# Tuning a minibinder against a polyketide cyclase

The starting design is a helical minibinder of 69 residues, set against a mostly strand-built surface of a polyketide cyclase from Luteimonas.

Target sequence: MQLPDTIASFFAIGNGADPAGLRDCFTANAVVQDERQTHTGIAAIESWLADARAASEWRAEPFGIAGDADHPVVQVHLSGSFPGSPVTLAYRFAMVDGRIAALEIR

Starting binder: FPLFAYKYLGEEEIMKAWLDLIFELTRKRSNGEPPSPEEEEFFKYLIKNSKDPEVREVYKEGYKEFILQ

Computed backbone of the complex, before any changes:
Amino acid sequence: MQLPDTIASFFAIGNGADPAGLRDCFTANAVVQDERQTHTGIAAIESWLADARAASEWRAEPFGIAGDADHPVVQVHLSGSFPGSPVTLAYRFAMVDGRIAALEIR
Amino acid sequence: FPLFAYKYLGEEEIMKAWLDLIFELTRKRSNGEPPSPEEEEFFKYLIKNSKDPEVREVYKEGYKEFILQ
């Protein structure tokens, strides 16, 4: 399946690719909400992903995409060493000029 | 909740409202709709009342992106 380039890069970085490009995936005003927390701005988002990588081994595998180009929803199989693995999550994006302005993970 | 009630929210509730606002404003941009007066006032409130300089800059960038453009 095809993902927008920025979203594909985001997943690749989460799965172990060089994190140097993470800030280029997001707008300057970006916000990410995971299970219970909201991470506002590039520095917080970088820390969020670094903390997630440090907390457990996991891999996010996209398997579906829906919604319009500005608000894609990506279905993800998340697997790893965390309790409750594997799970299916929806990554809901808001895109501005090809970059992620908001991401909500449910 | 209505945006005019934001001054009664805790910090985490404010950040969730920020996320919701970004989703709403990107949808409005896609439809050619302008931001509402309430949405603009929420941005101004966030900029004025944020205590974290990095978060305040995020709010300022959002204001430039969605209100001034």

The binder's helix 2 makes most of the contact. Its Trp18, Leu19, Ile22 and Phe23 lie across target strands that include Val31, Ala94 and Ala102, while its Thr26, Arg27 and Ser30 hydrogen-bond to the target's Asp70–His71 loop. Helix 4 rests alongside, near the target's Asn29, Thr40 and Val96.

All structures and binding outcomes here come from computation rather than experiment. Each variant is compared with the template, meaning the best design so far, and every substitution is in the binder.

## Lys16→Glu

Lys16, in helix 2, rests against the target's Gln33. What would you expect from Lys16→Glu?

Expect roughly unchanged binding. Glutamate only grazes the target's Gln33 and Thr38. Both are uncharged, which may explain why reversing the charge matters so little.

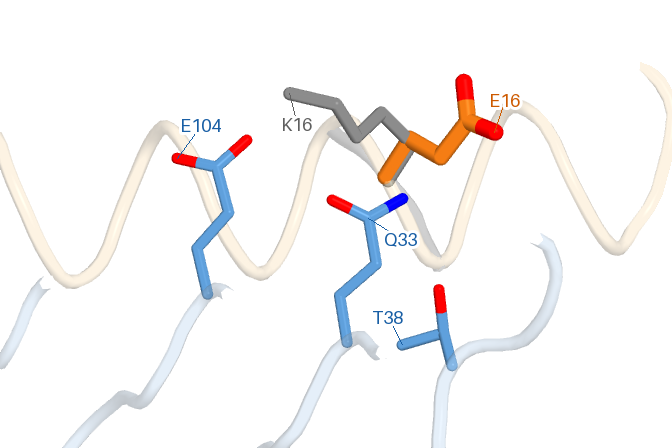
Lys16→Glu near the target's Gln33, Thr38 and Glu104, with the old side chain gray, the new one orange and target residues blue. Each close-up shows one of several predicted models, with close polar atoms joined by dashes; a bond that most other predictions lack is treated as absent in the text.

## Glu54→Asp

Glu54, in helix 4, just brushes the target's Ala43. How should Glu54→Asp compare with the template?

Binding is likely comparable. The shorter aspartate keeps the charge but makes no lasting contact, suggesting that the original touch contributes little.

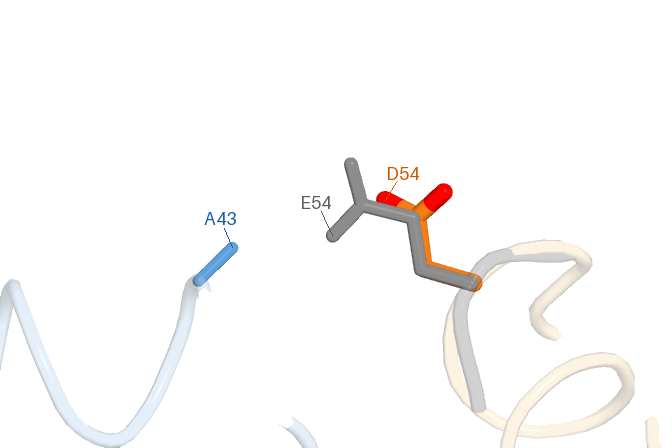
Glu54→Asp beside the target's Ala43.

## Glu65→Arg

Glu65, in helix 4, sits close to the target's Asp97, another negative charge. What's the verdict on Glu65→Arg?

Unfavorable: weaker binding is predicted. Arginine might seem a natural partner for aspartate, but the variant cannot be placed reliably on the target, so no contacts explain the loss.

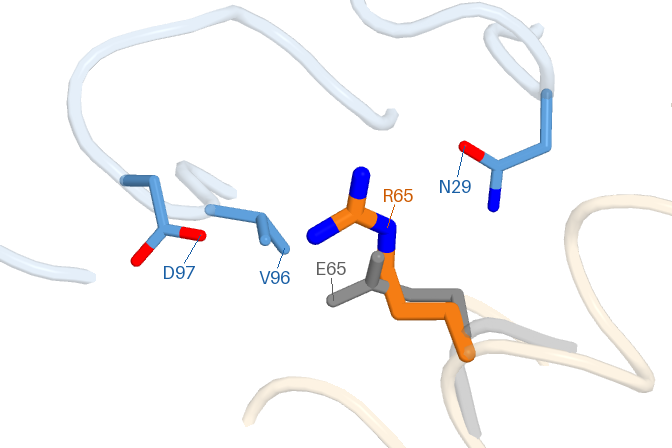
Glu65→Arg, overlaid on the earlier design's pose, near the target's Asn29, Val96 and Asp97.

## Tyr6→Glu

Tyr6, in helix 1, has no consistent contact with the target. What would you expect from Tyr6→Glu?

Expect stronger binding, probably, and this variant becomes the template. Glutamate also stays clear of the target, so contacts do not explain the gain. An acidic residue near the start of a helix can stabilize it, making an effect on the binder's own fold one possibility.

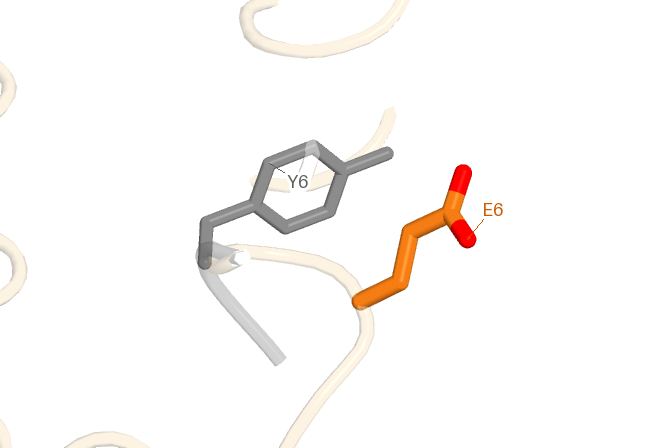
Tyr6→Glu, with the old binder overlaid on the new pose and no target residue close enough to show.

## Pro34→Lys

Pro34 lies in a binder loop and does not engage the target. How is Pro34→Lys likely to compare?

Predicted binding is about level with the template. Lysine finds no partner either, and the loop apparently tolerates losing proline's rigidity.

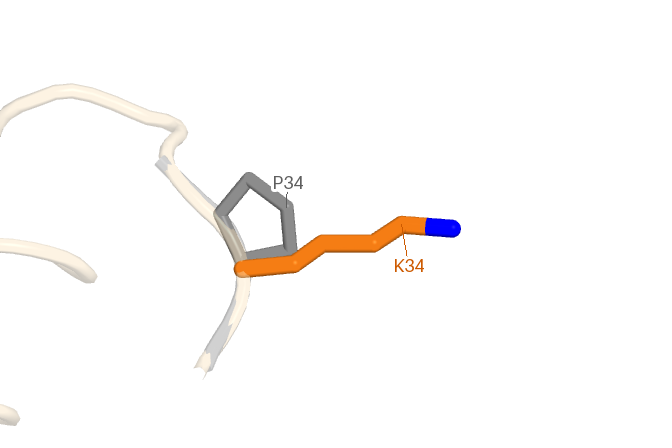
Pro34→Lys, with no target residue near enough to draw.

## Gly62→Ala

Gly62, in helix 4, lightly touches the target's Asn29. What's the verdict on Gly62→Ala?

It is unfavorable, with weaker binding expected. The new methyl group presses against Asn29, while the binder's Glu65 hydrogen-bonds to that residue and moves away from the target's Asp97. These look like gains, so the contacts leave the result unexplained. Perhaps glycine lets the helix sit closer.

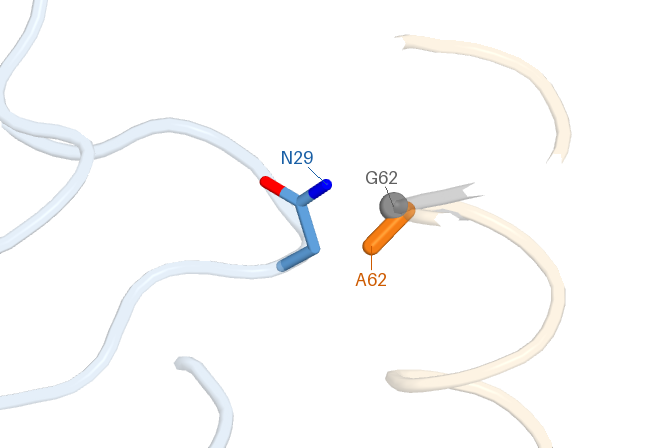
Gly62→Ala next to the target's Asn29.

## Leu19→Thr

Leu19, in helix 2, spans the target's Val31, Gln33 and Glu104. What should Leu19→Thr do?

Expect weaker binding. Threonine keeps only the contact with Val31. Shorter and more polar, it probably cannot cover the neighboring strands as leucine does.

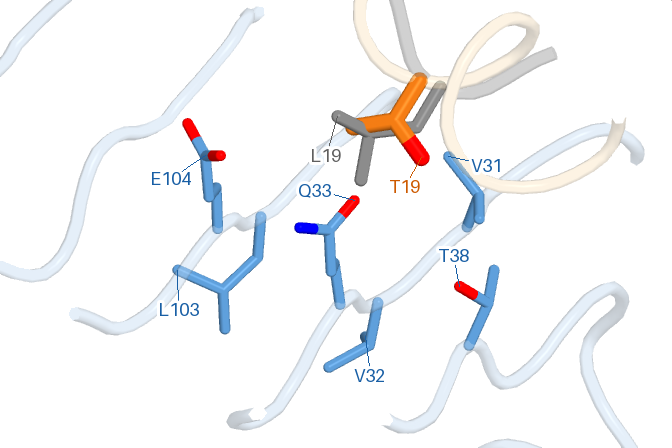
Leu19→Thr among target residues including Val31, Gln33 and Glu104.

## Val58→Ile

Val58, in helix 4, nestles against the target's Asn29, Thr40 and Gly41. Where would Val58→Ile stand relative to the template?

Binding is likely impaired. Isoleucine meets the same residues, and the binder's Glu65 shifts away from the target's Asp97, neither of which accounts for the loss. The extra carbon may crowd a site that valine already fills.

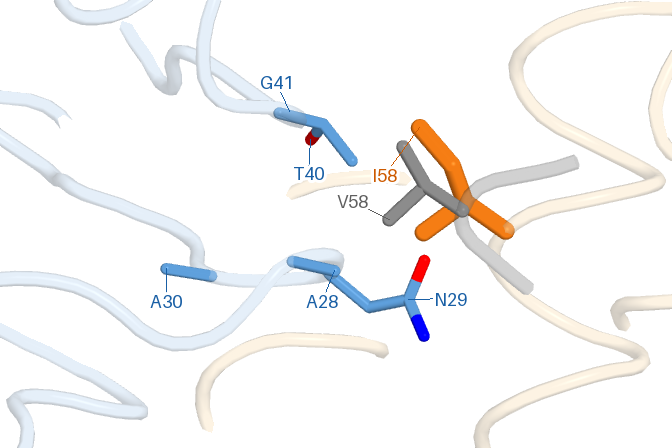
Val58→Ile facing the target's Asn29, Thr40 and Gly41.

## Arg29→Lys

The binder's Arg29, in helix 2, makes glancing contact with the target's Val96. What's the verdict on Arg29→Lys?

The prediction is unfavorable: weaker binding. Lysine keeps the charge and the faint contact, but the backbone hydrogen bond from the binder's Arg27 to the target's His71 disappears. Arginine may help position this end of the helix.

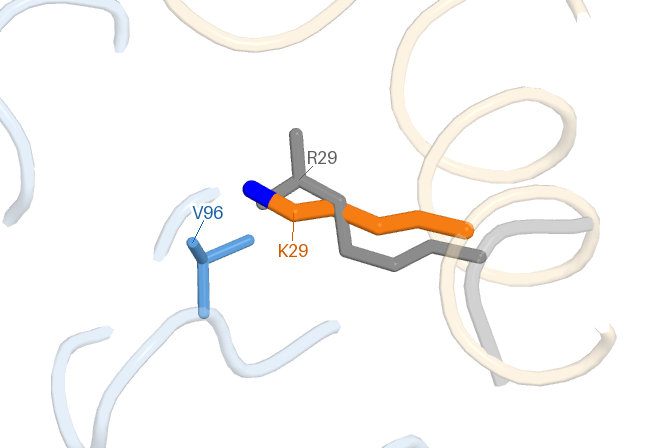
Arg29→Lys near the target's Val96.

## Met15→Arg

Met15, in helix 2, leans on the target's Thr38. What would you expect from Met15→Arg?

Expect little change in binding. Arginine leans on Thr38 too, its hydrocarbon stem presumably standing in for methionine.

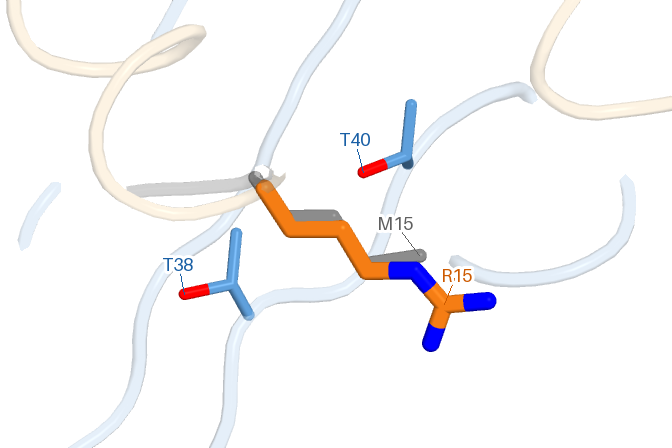
Met15→Arg beside the target's Thr38 and Thr40.

## Ile22→Tyr

Ile22, in helix 2, sits over the target's Ala101 and Ala102. How should Ile22→Tyr compare?

Binding is predicted to be severely impaired, and no dependable binding arrangement emerges. Alanines allow a helix to approach closely, so a bulky ring with a hydroxyl group probably has no room here.

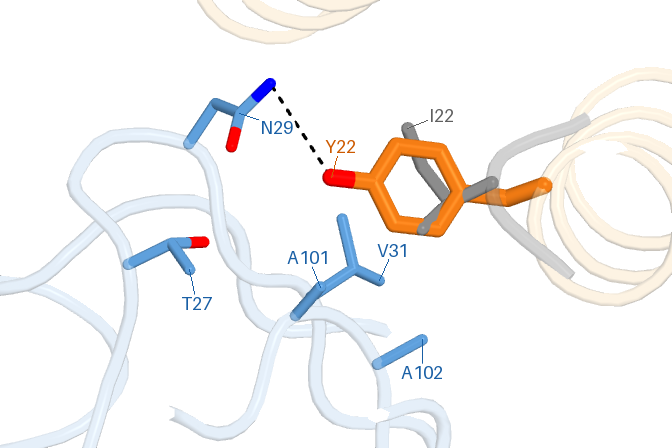
Ile22→Tyr near target residues including Val31, Ala101 and Ala102.

## Met15→Ala

The template still has Met15 against the target's Thr38. What's the verdict on Met15→Ala?

Favorable: stronger binding is predicted, and this becomes the template, carrying Glu6 with it. Alanine still touches Thr38, while the binder's Phe23 now reaches the target's His71 and its Tyr59 reaches the target's Thr40. Since long methionine and arginine perform alike, a small side chain may let the binder settle more snugly.

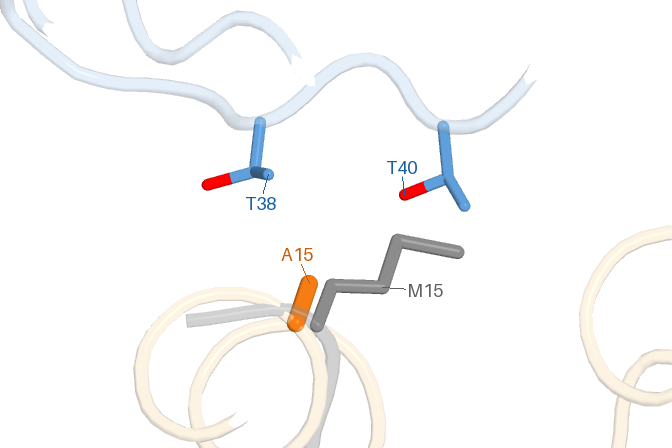
Met15→Ala beside the target's Thr38 and Thr40.

## Phe23→Tyr

Phe23, in helix 2, is surrounded by the target's His71, Arg92, Phe93, Ala94, Ala102 and Glu104. What would you expect from Phe23→Tyr?

Expect much weaker binding. Tyrosine retains only His71 and Ala94. The binder's Thr26 touches His71 without its former hydrogen bond, and its Glu12 and Tyr59 lose the target's Thr38 and Thr40, respectively. The added hydroxyl probably does not fit, unseating the ring and shifting the binder.

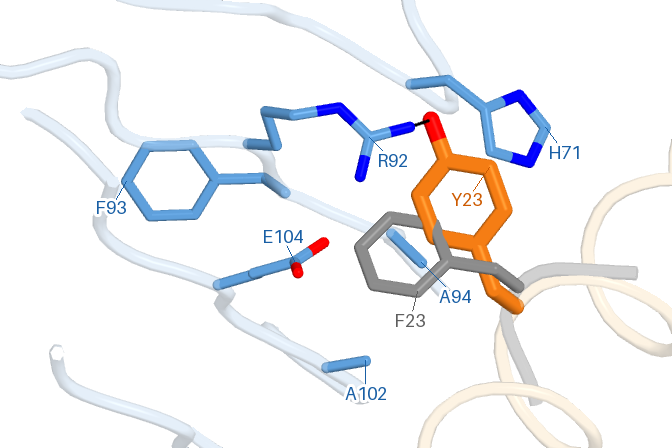
Phe23→Tyr amid the target's His71, Arg92, Phe93, Ala94, Ala102 and Glu104.

## Phe23→Glu

The site around the binder's Phe23 includes both the target's positive Arg92 and its negative Glu104. How is Phe23→Glu likely to compare?

Predicted binding falls far below the template's, and the variant's placement is uncertain. Glutamate gives up the ring's broad nonpolar surface and would probably bury a charge near Glu104, a cost that Arg92 apparently cannot offset.

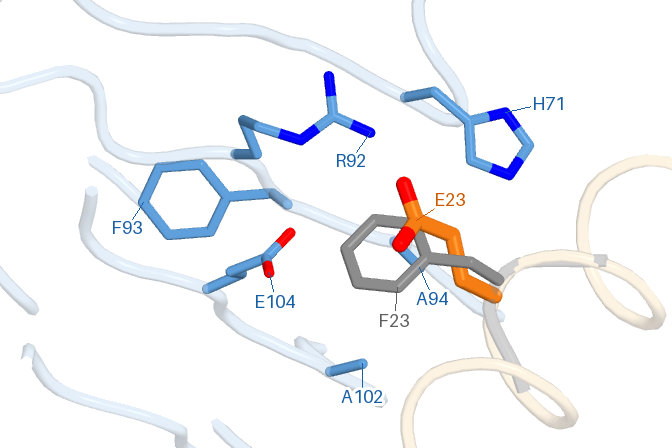
Phe23→Glu, overlaid on the earlier design's pose, near target residues including Arg92, Ala94 and Glu104.

## Val55→Leu

Val55, in helix 4, contacts the target's Thr40. What's the verdict on Val55→Leu?

No real change in binding is predicted. Leucine keeps Thr40. The binder's Trp18 gains a hydrogen bond to the backbone of the target's Asn29, and its Glu61 meets the target's Ala28. Meanwhile its Val58 loses the target's Thr40 and Gly41, and its Phe23 loses the target's His71. These shifts may cancel out.

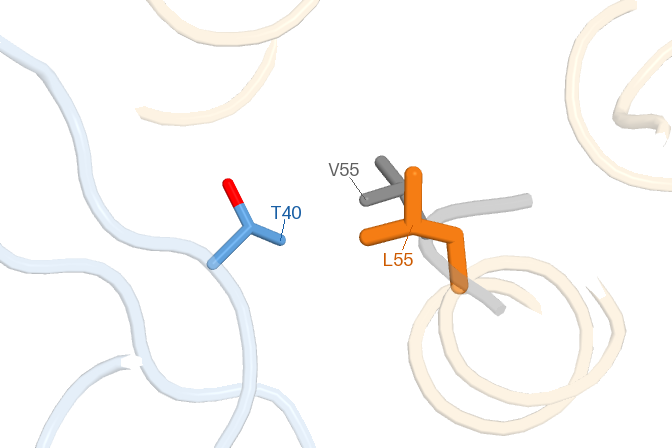
Val55→Leu against the target's Thr40.

## Tyr59→Gln

Tyr59, in helix 4, also lies against the target's Thr40. What should Tyr59→Gln do?

Binding will likely weaken. Glutamine makes no sustained contact, and the target's His71 loses both its touch with the binder's Phe23 and its hydrogen bond with the binder's Thr26, which stays alongside. The tyrosine ring probably helps brace this side of the interface.

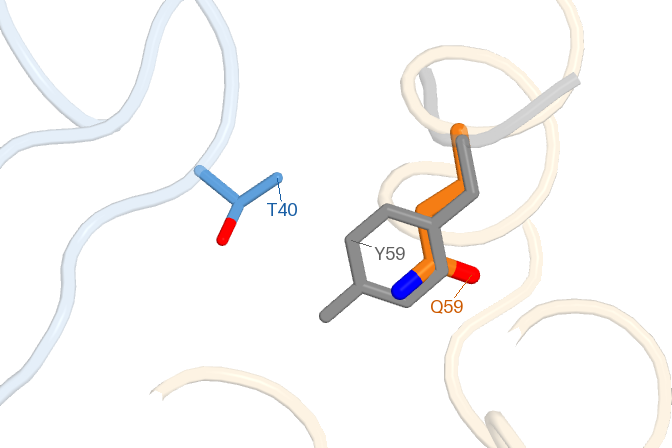
Tyr59→Gln near the target's Thr40.

## Glu65→Met

In the current template, Glu65 skims the target's Asn29 and Val96. Where would Glu65→Met stand?

Binding is likely comparable. Methionine lies against the target's Thr27, Asn29 and Val96. The binder's Arg29 forms a salt bridge with the target's Asp97, and its Glu61 meets the target's Ala28. However, the binder's Thr26 hydrogen bond and Phe23 contact with the target's His71 are lost, as is its Val55 contact with the target's Thr40. With arginine also bringing no gain, the negative charge at position 65 seems to cost little overall.

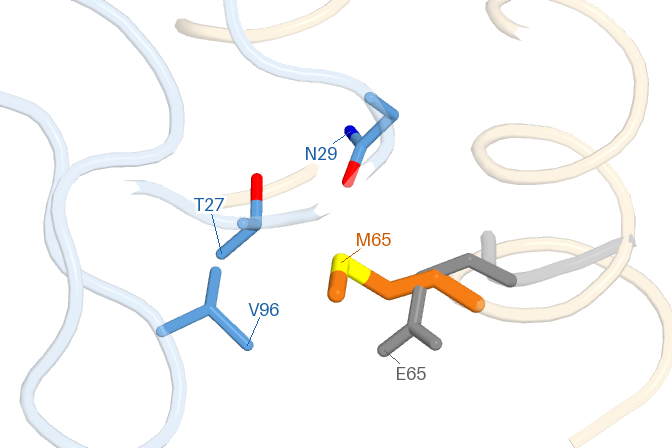
Glu65→Met beside the target's Thr27, Asn29 and Val96.

## Phe23→Ile

The binder's Phe23 still fills the space between the target's His71 and the strand residues around Ala94 and Ala102. What's the verdict on Phe23→Ile?

Strongly unfavorable: much weaker binding is predicted. Isoleucine only brushes the target's His71, Ala94, Ala102 and Glu104. The binder's Thr26 trades its hydrogen bond to His71 for simple contact, and a new salt bridge from the binder's Arg29 to the target's Asp97 does not compensate. Taken with tyrosine and glutamate, this suggests that the site needs both phenylalanine's flat shape and its nonpolar character.

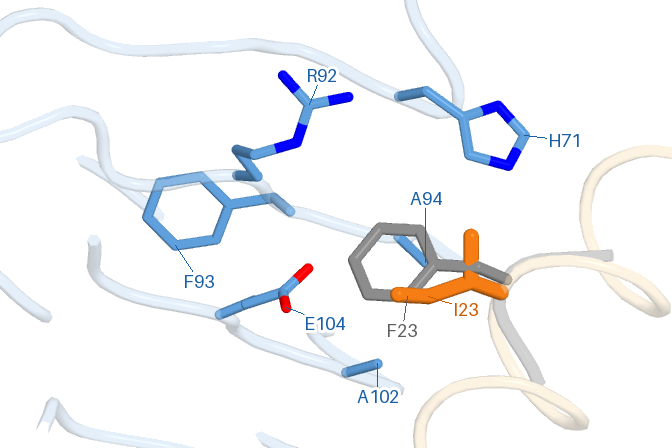
Phe23→Ile amid target residues including His71, Ala94, Ala102 and Glu104.

## Trp18→Tyr

Trp18, in helix 2, covers the target's Val31. What would you expect from Trp18→Tyr?

Expect much stronger binding, and this substitution is kept. Tyrosine still covers Val31 and adds a hydrogen bond to the backbone of the target's Asn29, although the binder's Phe23 slips away from the target's His71. Tryptophan makes a similar bond in the Val55→Leu variant without a net gain, so tyrosine's smaller ring or better bonding geometry may matter too.

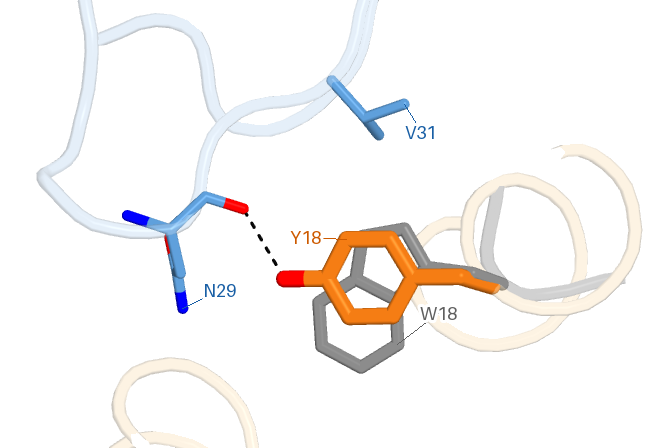
Trp18→Tyr beside the target's Asn29 and Val31.

## What this target wants

The best design overall carries Tyr6→Glu + Met15→Ala + Trp18→Tyr. Its interface is modelled with confidence, and it is predicted to bind far better than the starting design.

Final binder: FPLFAEKYLGEEEIAKAYLDLIFELTRKRSNGEPPSPEEEEFFKYLIKNSKDPEVREVYKEGYKEFILQ

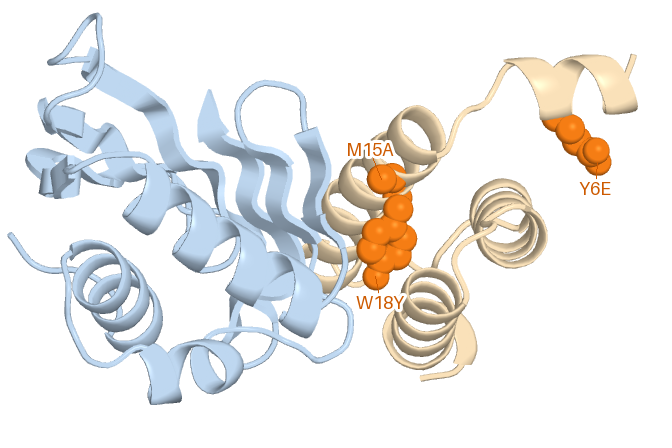
The final complex, with the target pale blue, the binder pale orange and side chains that differ from the start as orange spheres.

The predictions favor a closely fitted, largely nonpolar face on the binder's helix 2. Phe23 lies over the target's Arg92–Ala94 stretch and Ala102, compact Ile22 over its Ala101 and Ala102, and Leu19 across its Val31, Gln33 and Glu104. Binder position 18 does best with tyrosine, which pairs ring contact with a backbone hydrogen bond, and position 15 with a small alanine.

Polar contacts flank this core. The binder's Glu12 hydrogen-bonds to the target's Thr38, and its Thr26, Arg27 and Ser30 to the target's Asp70–His71 loop, though none of these binder residues was varied. Elsewhere on the binder, the predictions prefer Arg29, Glu6 away from the interface, and a helix 4 with tiny Gly62, modest Val58 and aromatic Tyr59. Binder positions 16, 34, 54 and 55 tolerate the substitutions tried.

The predictions argue against replacing the binder's Phe23, shortening Leu19 to a polar residue, adding bulk at positions 22, 58 or 62, and putting arginine at position 65 on the strength of charge pairing alone.